# Mutational analysis of a minibinder against a cupin domain protein

The target is a cupin domain-containing protein from Alphaproteobacteria, and the sequence used here may represent a single domain of it. Its binding site consists mostly of loops, with contributions from the strands, and sets an aromatic patch beside a stretch rich in histidines and acidic residues.

Target sequence: MSKVNLAQKLALFDSHWDPKVIADYNGNDIMVVKFVGEFPFHKHEETDDFFLILEGEVILDQEGGHSITLGVGELCVIPRGIVHRPRAEHEAKVLLIEPHGIANSGDGNENMAAPKDWI

The starting design is a helical minibinder of 88 residues: SEEELARKQEAVIQHFPEEVQEAVRRLIRKAANGEEISQREFMEAFRLLEREDGRYSKQLLWLLVRFFDAVAVRHGLPANGSALAAEV

This is the structural model for those sequences.
């Protein structure tokens, strides 16, 4: 087992919309990412989205005009089937949890179509 | 880099049926040529990805956004996701 320090991991990169994997947990990637600007509206059919705000503020827009504002220490699970868009007026730091892609061998980036950026 | 992102995108795209691959590659070609991509066009192509495999589609979504931002900057357009979603 190894400890992860979120602030130290976030200090390793400056890119935006660029999730970095920091842990593997029960078939999910735990990731950190820096948001700024507007992500496209999108919908996931088979998985929910998870957002936990570590620093800054994120606005989650839902199709139809509804929005939720999340600050530090707040989280939201967006159910599958909901068209939504995250946006941040200023840089925000966010923790995500996303299921792995399907992996028959289970062992590495060589079996993945796009290797994930571990840090 | 834009080249590295393109390579990563292709690695993910190849797991989908050819029809889905072509829909996504069309978006990539439009972006690379400095052509605008409407939110409607994006949603139509992405819906095809989601129907096939929602986990790989999440990986591809992140790559596409970063690619579009990189290409937008190269063409002198706004970055940070907005150029992708804001086309007419």
């Amino acid at each position: 087992m190894s400890k992860v320090n979120l602030a130290q991991k976030l200090a390793l990169f400056d890119s935006h919309w660029d999730p970095k994997v920091i842990a593997d947990y029960n078939g999910n990637d735990i990731m950190v990412v820096k948001f700024v600007g507007e992500f496209p509206f999108h919908k996931h059919e088979e998985t929910d989205d998870f957002f936990l705000i570590l620093e800054g503020e994120v606005i989650l827009d839902q199709e139809g005009g509804h929005s939720i504002t999340l600050g530090v220490g707040e989280l939201c699970v967006i159910p599958r089937g909901i068209v939504h868009r995250p946006r941040a007026e200023h840089e925000a730091k966010v923790l995500l949890i996303e299921p792995h892609g399907i992996a028959n061998s289970g062992d590495g980036n060589e079996n993945m179509a796009a290797p994930k950026d571990w840090i | 880099s834009e080249e590295e992102l393109a390579r990563k995108q292709e690695a993910v795209i190849q797991h989908f049926p050819e029809e889905v691959q072509e829909a996504v590659r069309r978006l990539i070609r439009k972006a690379a040529n400095g052509e605008e991509i409407s939110q409607r066009e994006f949603m139509e192509a992405f819906r095809l990805l989601e129907r096939e495999d929602g986990r790989y589609s999440k990986q591809l979504l992140w790559l596409l956004v970063r690619f579009f931002d990189a290409v937008a900057v190269r063409h002198g357009l706004p970055a940070n996701g907005s150029a992708l979603a804001a086309e007419v």

The binder meets the site mainly through helices 3 and 4. Each trial mutates the best design so far and is compared with it, and mutated positions always belong to the binder. The structures and binding effects described here are all computational estimates that only experiments could confirm.

## 1. Positions 46 and 66

This trial changes F to Y at position 46 and R to M at position 66. F46, in helix 3, rests against target H42 and H44, while R66, in helix 4, lies against target W17 and forms a salt bridge with D18. The pair is disfavored by the calculation. The variant has no reliable placement on the target, so its contacts are unknown. Losing the salt bridge or burying a new hydroxyl could each be responsible.

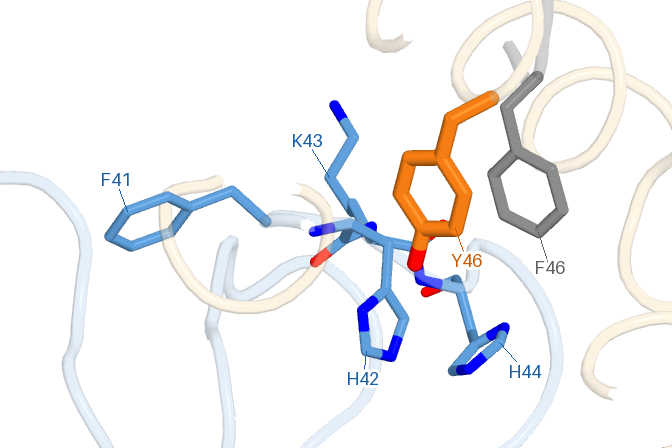
F to Y at position 46, overlaid on the earlier pose, with the old side chain in gray, the new one in orange and target F41, H42, K43 and H44 in blue. These views use one predicted model apiece and draw its polar contacts as dashes; a bond that most other predictions lack is treated as absent in the text.

## 2. Position 50

The mutation is E to D at position 50, in helix 3. E50 contacts target K43 and hydrogen bonds to H44 and the backbone of E45. The result is a predicted loss, with no dependable bound arrangement. Aspartate keeps the charge but is one methylene shorter, which suggests that reach matters here.

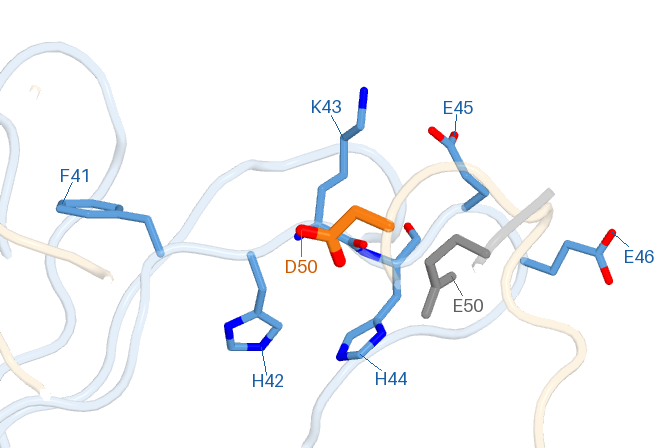
E to D at position 50, overlaid on the earlier pose near target K43, H44 and E45.

## 3. Positions 56 and 58

Helix 4 receives Y to F at position 56 and K to E at position 58. Y56 hydrogen bonds to the backbone of target I102. K58 lies against target H44 and E98, hydrogen bonds to T47 and the D48 backbone, and forms a salt bridge with D49. The calculation disfavors the variant and leaves its position uncertain. A carboxylate is probably repelled by this acidic pocket, although removing the tyrosine hydroxyl may also contribute.

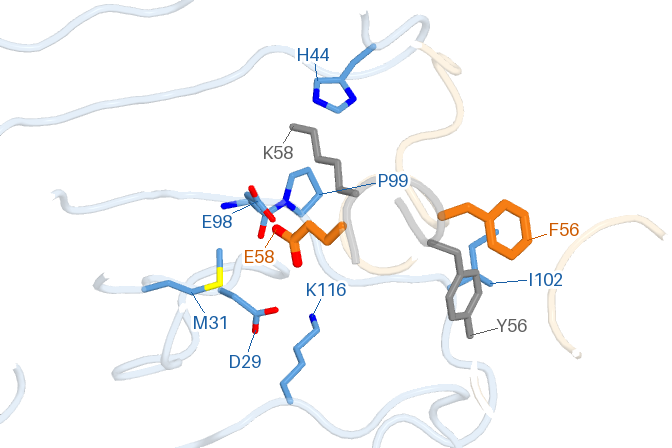
K to E at position 58 and Y to F at position 56, overlaid on the earlier pose near target H44, E98 and I102.

## 4. Positions 58 and 80

Here K to Y at position 58 accompanies N to R at position 80. K58 occupies the acidic pocket, while N80, in a binder loop, touches target V36 and shares a backbone hydrogen bond with E38. A predicted loss follows, and no trustworthy complex emerges. Tyrosine cannot replace the salt bridge to target D49, a plausible cause that cannot be separated from the loop mutation.

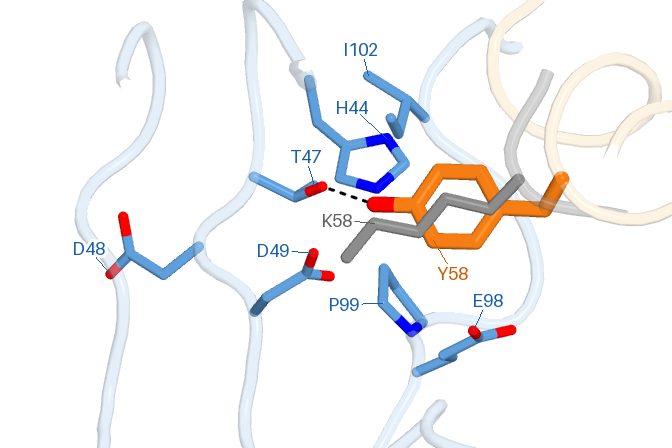
K to Y at position 58, with target H44, T47, D48, D49 and E98.

## 5. Positions 43 and 80

The mutations are M to D at position 43 and N to K at position 80. M43, in helix 3, sits against target F41, H42 and V83, and N80 meets target V36 and E38. The combination is disfavored, with its binding geometry unresolved. Placing a short, charged side chain against a largely nonpolar surface is probably costly, but the lysine may share responsibility.

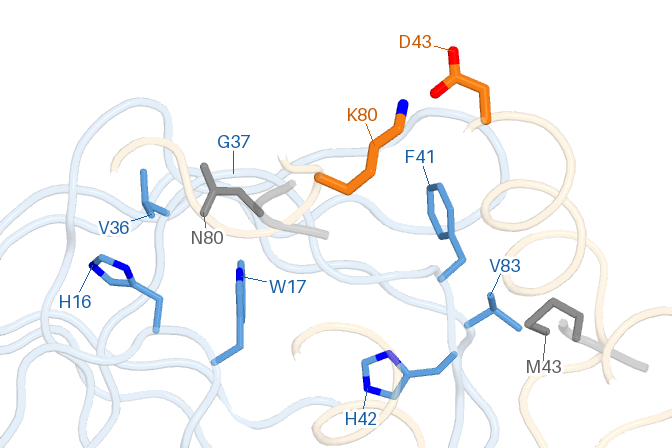
M to D at position 43 and N to K at position 80, with target V36, F41, H42 and V83.

## 6. Position 39

This trial changes Q to L at position 39, in helix 3. Q39 leans on target F41 and hydrogen bonds to its backbone. The calculation returns a loss and cannot place the binder reliably. Leucine's side chain cannot make that hydrogen bond, which may help to hold the starting arrangement.

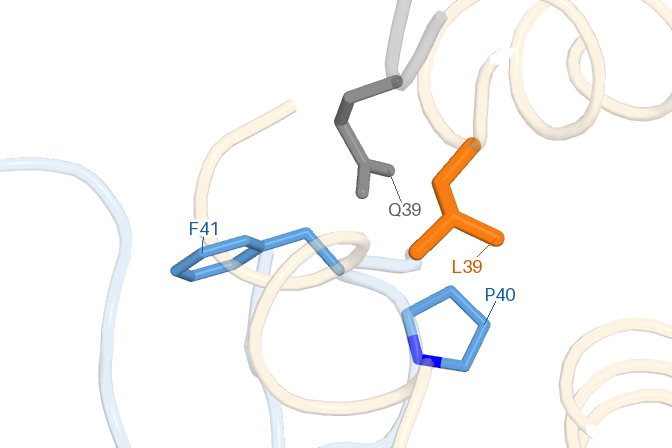
Q to L at position 39, overlaid on the earlier pose beside target P40 and F41.

## 7. Positions 15 and 66

H to K at position 15 is paired with R to Y at position 66. H15, in helix 1, has no persistent target contact, whereas R66 engages target W17 and D18. The outcome is a predicted loss without a well-defined interface. As in trial 1, the salt bridge to target D18 is removed, a suggestive pattern even though neither trial isolates it.

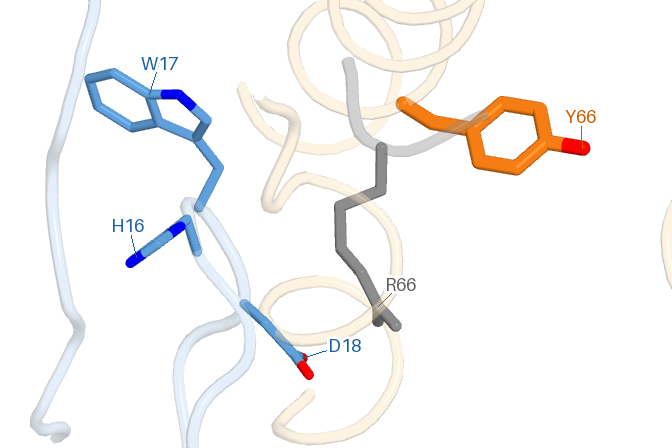
R to Y at position 66, overlaid on the earlier pose near target H16, W17 and D18.

## 8. Position 63

The mutation is L to M at position 63, a helix 4 residue that only grazes target A114. It is disfavored by the calculation, which finds no convincing bound position. The contacts do not explain this result. The starting design remains the best design so far.

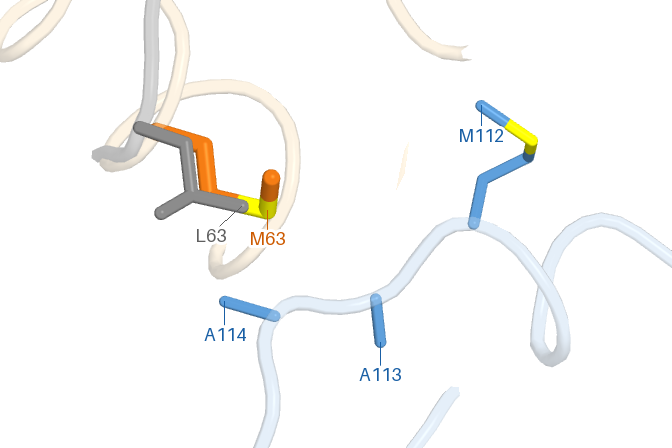
L to M at position 63, with target M112, A113 and A114.

## 9. Position 61

This trial changes L to M at position 61, where the helix 4 leucine rests against target F39 and H42. The mutation is favored by the calculation and is carried forward.

M61 now lies against target H44, and the contacts of helix 3 shift. Binder M43 trades target H42 for P40, binder F46 gains target F39 and P40, and binder Q39 releases target F41. The flexible, unbranched methionine may let its neighbours settle more closely onto the aromatic patch.

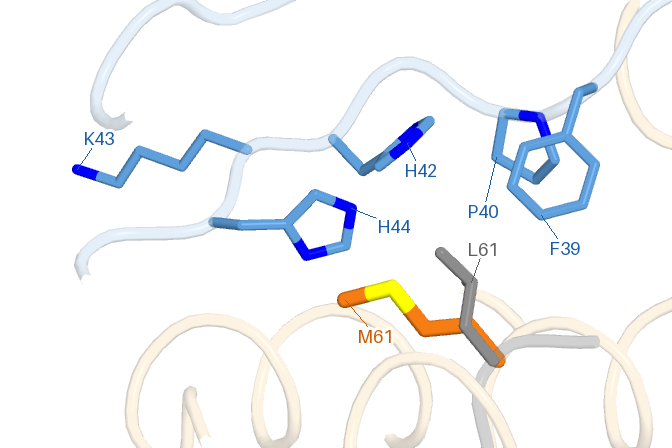
L to M at position 61, with target F39, P40, H42 and H44.

## 10. Positions 58 and 62

Helix 4 receives K to R at position 58 and W to Y at position 62. K58 currently contacts target H44, T47 and D49, while W62 spans target W17, P19, V33, F35, F39 and L96. The pair gives a predicted gain, and both mutations are retained.

R58 preserves the lysine's interactions and adds hydrogen bonds to target H44 and the D48 backbone, plus a salt bridge with E98. Y62 keeps only target W17, P19 and F39. Unlike the glutamate and tyrosine tried at position 58, arginine stays positive, and its broad guanidinium group can serve several acceptors at once. This plausibly explains the gain, but the separate effect of Y62 is unknown.

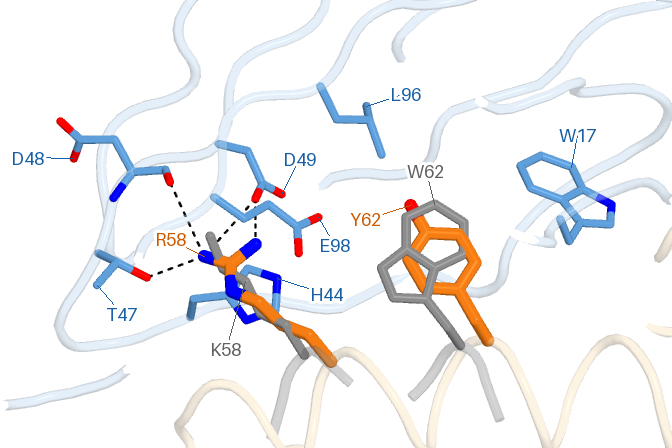
K to R at position 58 and W to Y at position 62, with target W17, H44, D49, L96 and E98.

## 11. Positions 11 and 53

The mutations are A to R at position 11 and D to R at position 53. A11, in helix 1, makes no lasting target contact at this stage. D53, in a binder loop, touches target E45 and hydrogen bonds to its backbone, close to the like-charged E46. The predicted loss is large, and the complex is poorly defined. Although charge reversal might seem attractive, aspartate's fit against the backbone may matter more than the nearby repulsion. This trial alone cannot assign the cause.

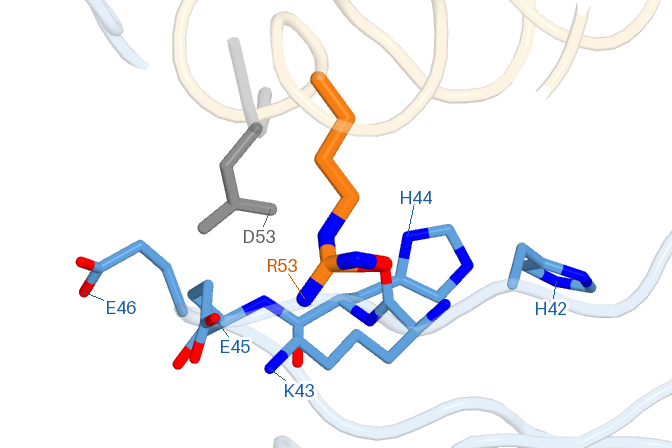
D to R at position 53, with target H44, E45 and E46.

## 12. Positions 55 and 80

This trial alters the binder's loops with R to P at position 55 and N to D at position 80. R55 touches target H100 and G101 and hydrogen bonds to the H100 backbone, while N80 meets target V36 and the E38 backbone. Predicted binding is essentially unchanged, and the variant is not adopted. P55 rests on target G101 and I102, whereas D80 only brushes target V36 and G37. The mutations may each be neutral, or their effects may cancel.

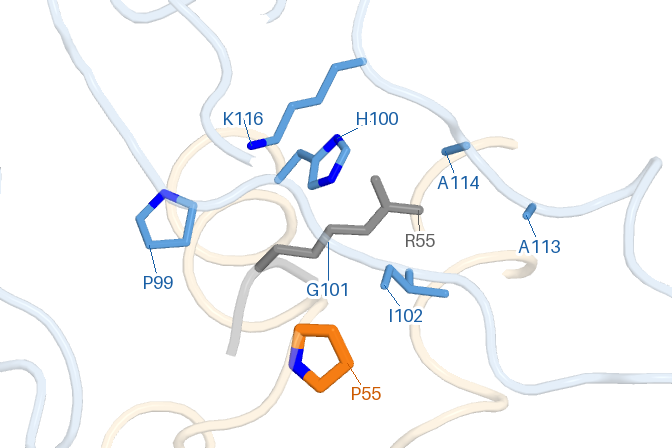
R to P at position 55, with target H100, G101 and I102.

## 13. Positions 11 and 55

A to R at position 11 is now combined with R to P at position 55. A11 has no consistent target partner, and R55 contacts target H100 and G101. The calculation favors this variant, which becomes the best design so far.

P55 again meets target G101 and I102, while R11 finds no stable contact. Elsewhere, binder E50 gains target H42, binder N80 loses its hydrogen bond to target E38, and binder L84 leaves target P40. Proline may stiffen the loop, and arginine may complement the acidic target at a distance, but the contacts do not clearly explain the gain. The tolerance of R11 here does point to position 53 as the likelier problem in trial 11.

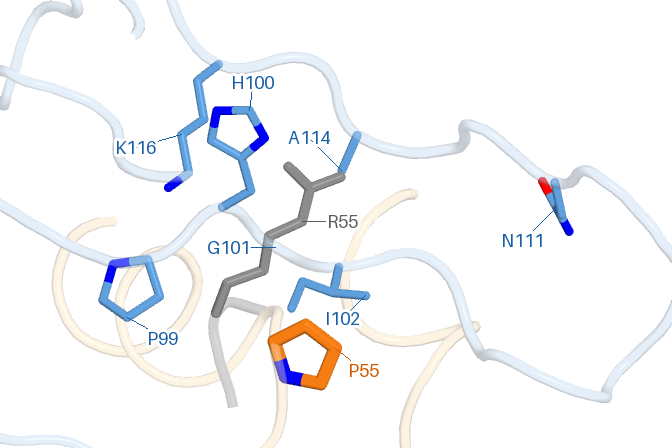
R to P at position 55, with target P99, H100, G101 and I102.

## 14. Positions 49 and 65

The mutations are L to V at position 49 and V to F at position 65. L49, in helix 3, has no regular contact with the target, while V65, in helix 4, lies against target W17, F39 and P40. The result is a predicted gain, and both are carried forward.

F65 touches the same residues as the valine, and V49 stays out of the interface. Binder N80 recovers its backbone hydrogen bond with target E38, and binder H15 loses a contact with target A113. The phenyl ring probably fills the aromatic patch more completely, although an indirect contribution from V49 cannot be excluded.

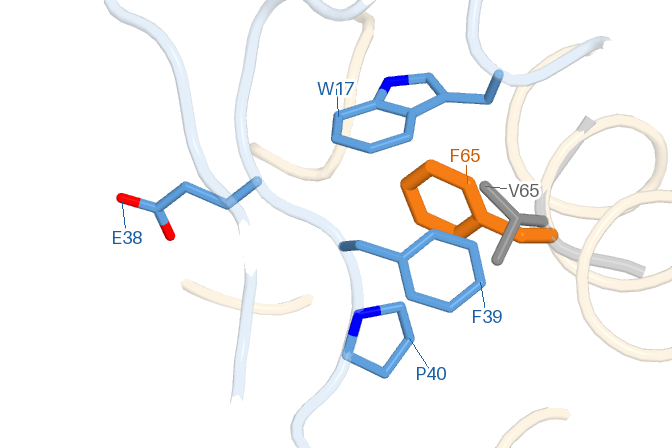
V to F at position 65, with target W17, E38, F39 and P40.

## 15. Positions 53 and 62

This trial makes D to H at position 53 and Y to V at position 62. D53 lies along target H44, E45 and E46, hydrogen bonding to the backbone of the glutamates, and Y62 covers target W17, P19 and F39. The variant is strongly disfavored and cannot be positioned with confidence. Histidine may fail to reproduce aspartate's hydrogen bonds, and valine probably leaves a gap where the ring sits. Either could account for the loss.

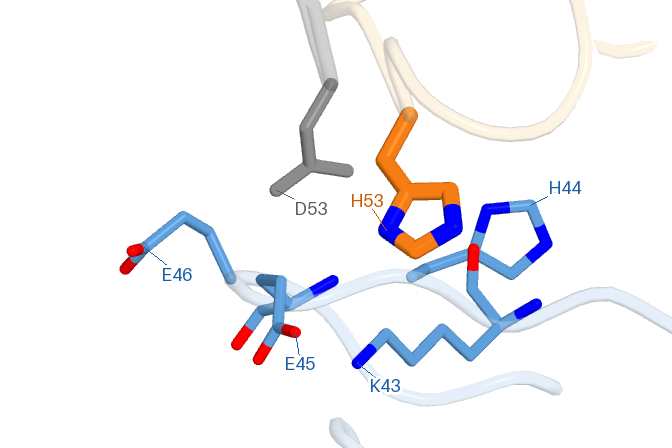
D to H at position 53, overlaid on the earlier pose near target H44, E45 and E46.

## 16. Positions 46 and 66

F to W at position 46 accompanies R to H at position 66. F46 nestles against target F39, P40 and H42, and R66 contacts target W17 and pairs with D18. The calculation gives a large loss and no credible bound structure. Tryptophan may be too bulky, while the shorter, mostly neutral histidine is unlikely to sustain the salt bridge. Their contributions remain unseparated.

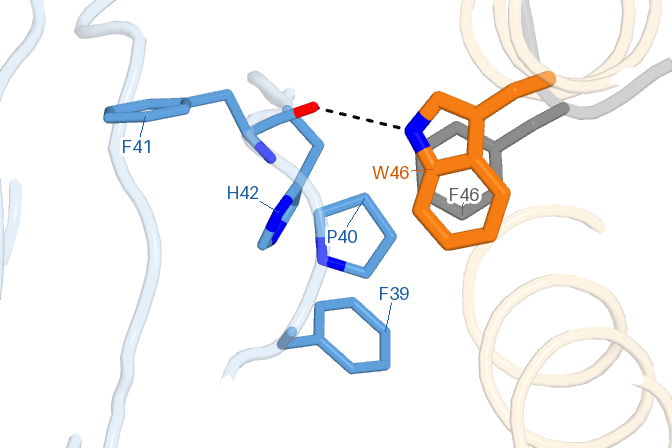
F to W at position 46, with target F39, P40, F41 and H42.

## The final design

The best design overall comes from trial 14 and carries R11, V49, P55, R58, M61, Y62 and F65 as its mutated residues. It shows a large predicted gain over the start, and its interface is modelled with confidence. In this final model, binder R11 also touches target P115.

Final sequence: SEEELARKQERVIQHFPEEVQEAVRRLIRKAANGEEISQREFMEAFRLVEREDGPYSRQLMYLLFRFFDAVAVRHGLPANGSALAAEV

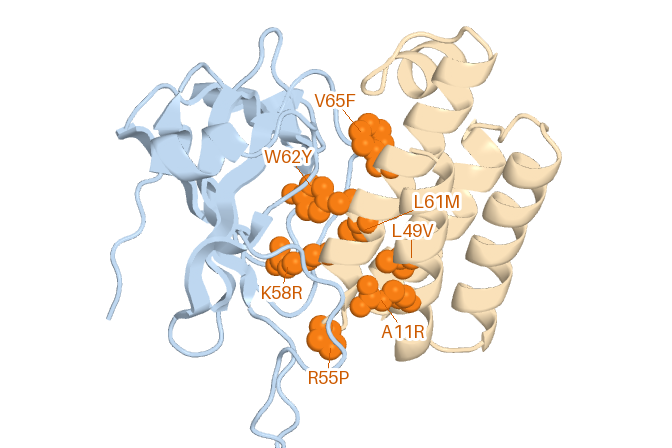
The whole final complex, with the target in pale blue, the binder in pale orange and the side chains that differ from the start as orange spheres.

## What the target wants from a binder

The predictions favor a nonpolar, largely aromatic face over target W17, P19, F39 and P40. Binder F46, Y62 and F65 supply it, supported by F42 and M43, while a flexible methionine at position 61 lies against target H44. That methionine is the only gain traced to a single mutation.

Around this face, the predictions favor well-placed polar groups: arginine at position 58 for target D49 and E98, arginine at 66 for target D18, and glutamate at 50 and aspartate at 53 for the target backbone from K43 to E46. Proline at 55 is accommodated beside target G101.

The calculations argue against shortening the side chain at position 50 and, in the starting design, against leucine at 39 or methionine at 63. On the less direct evidence of paired mutations, they also discourage removing the positive charge at 58 or 66, replacing the aspartate at 53, enlarging the ring at 46, placing an acid at 43, or reducing position 62 to a small aliphatic residue.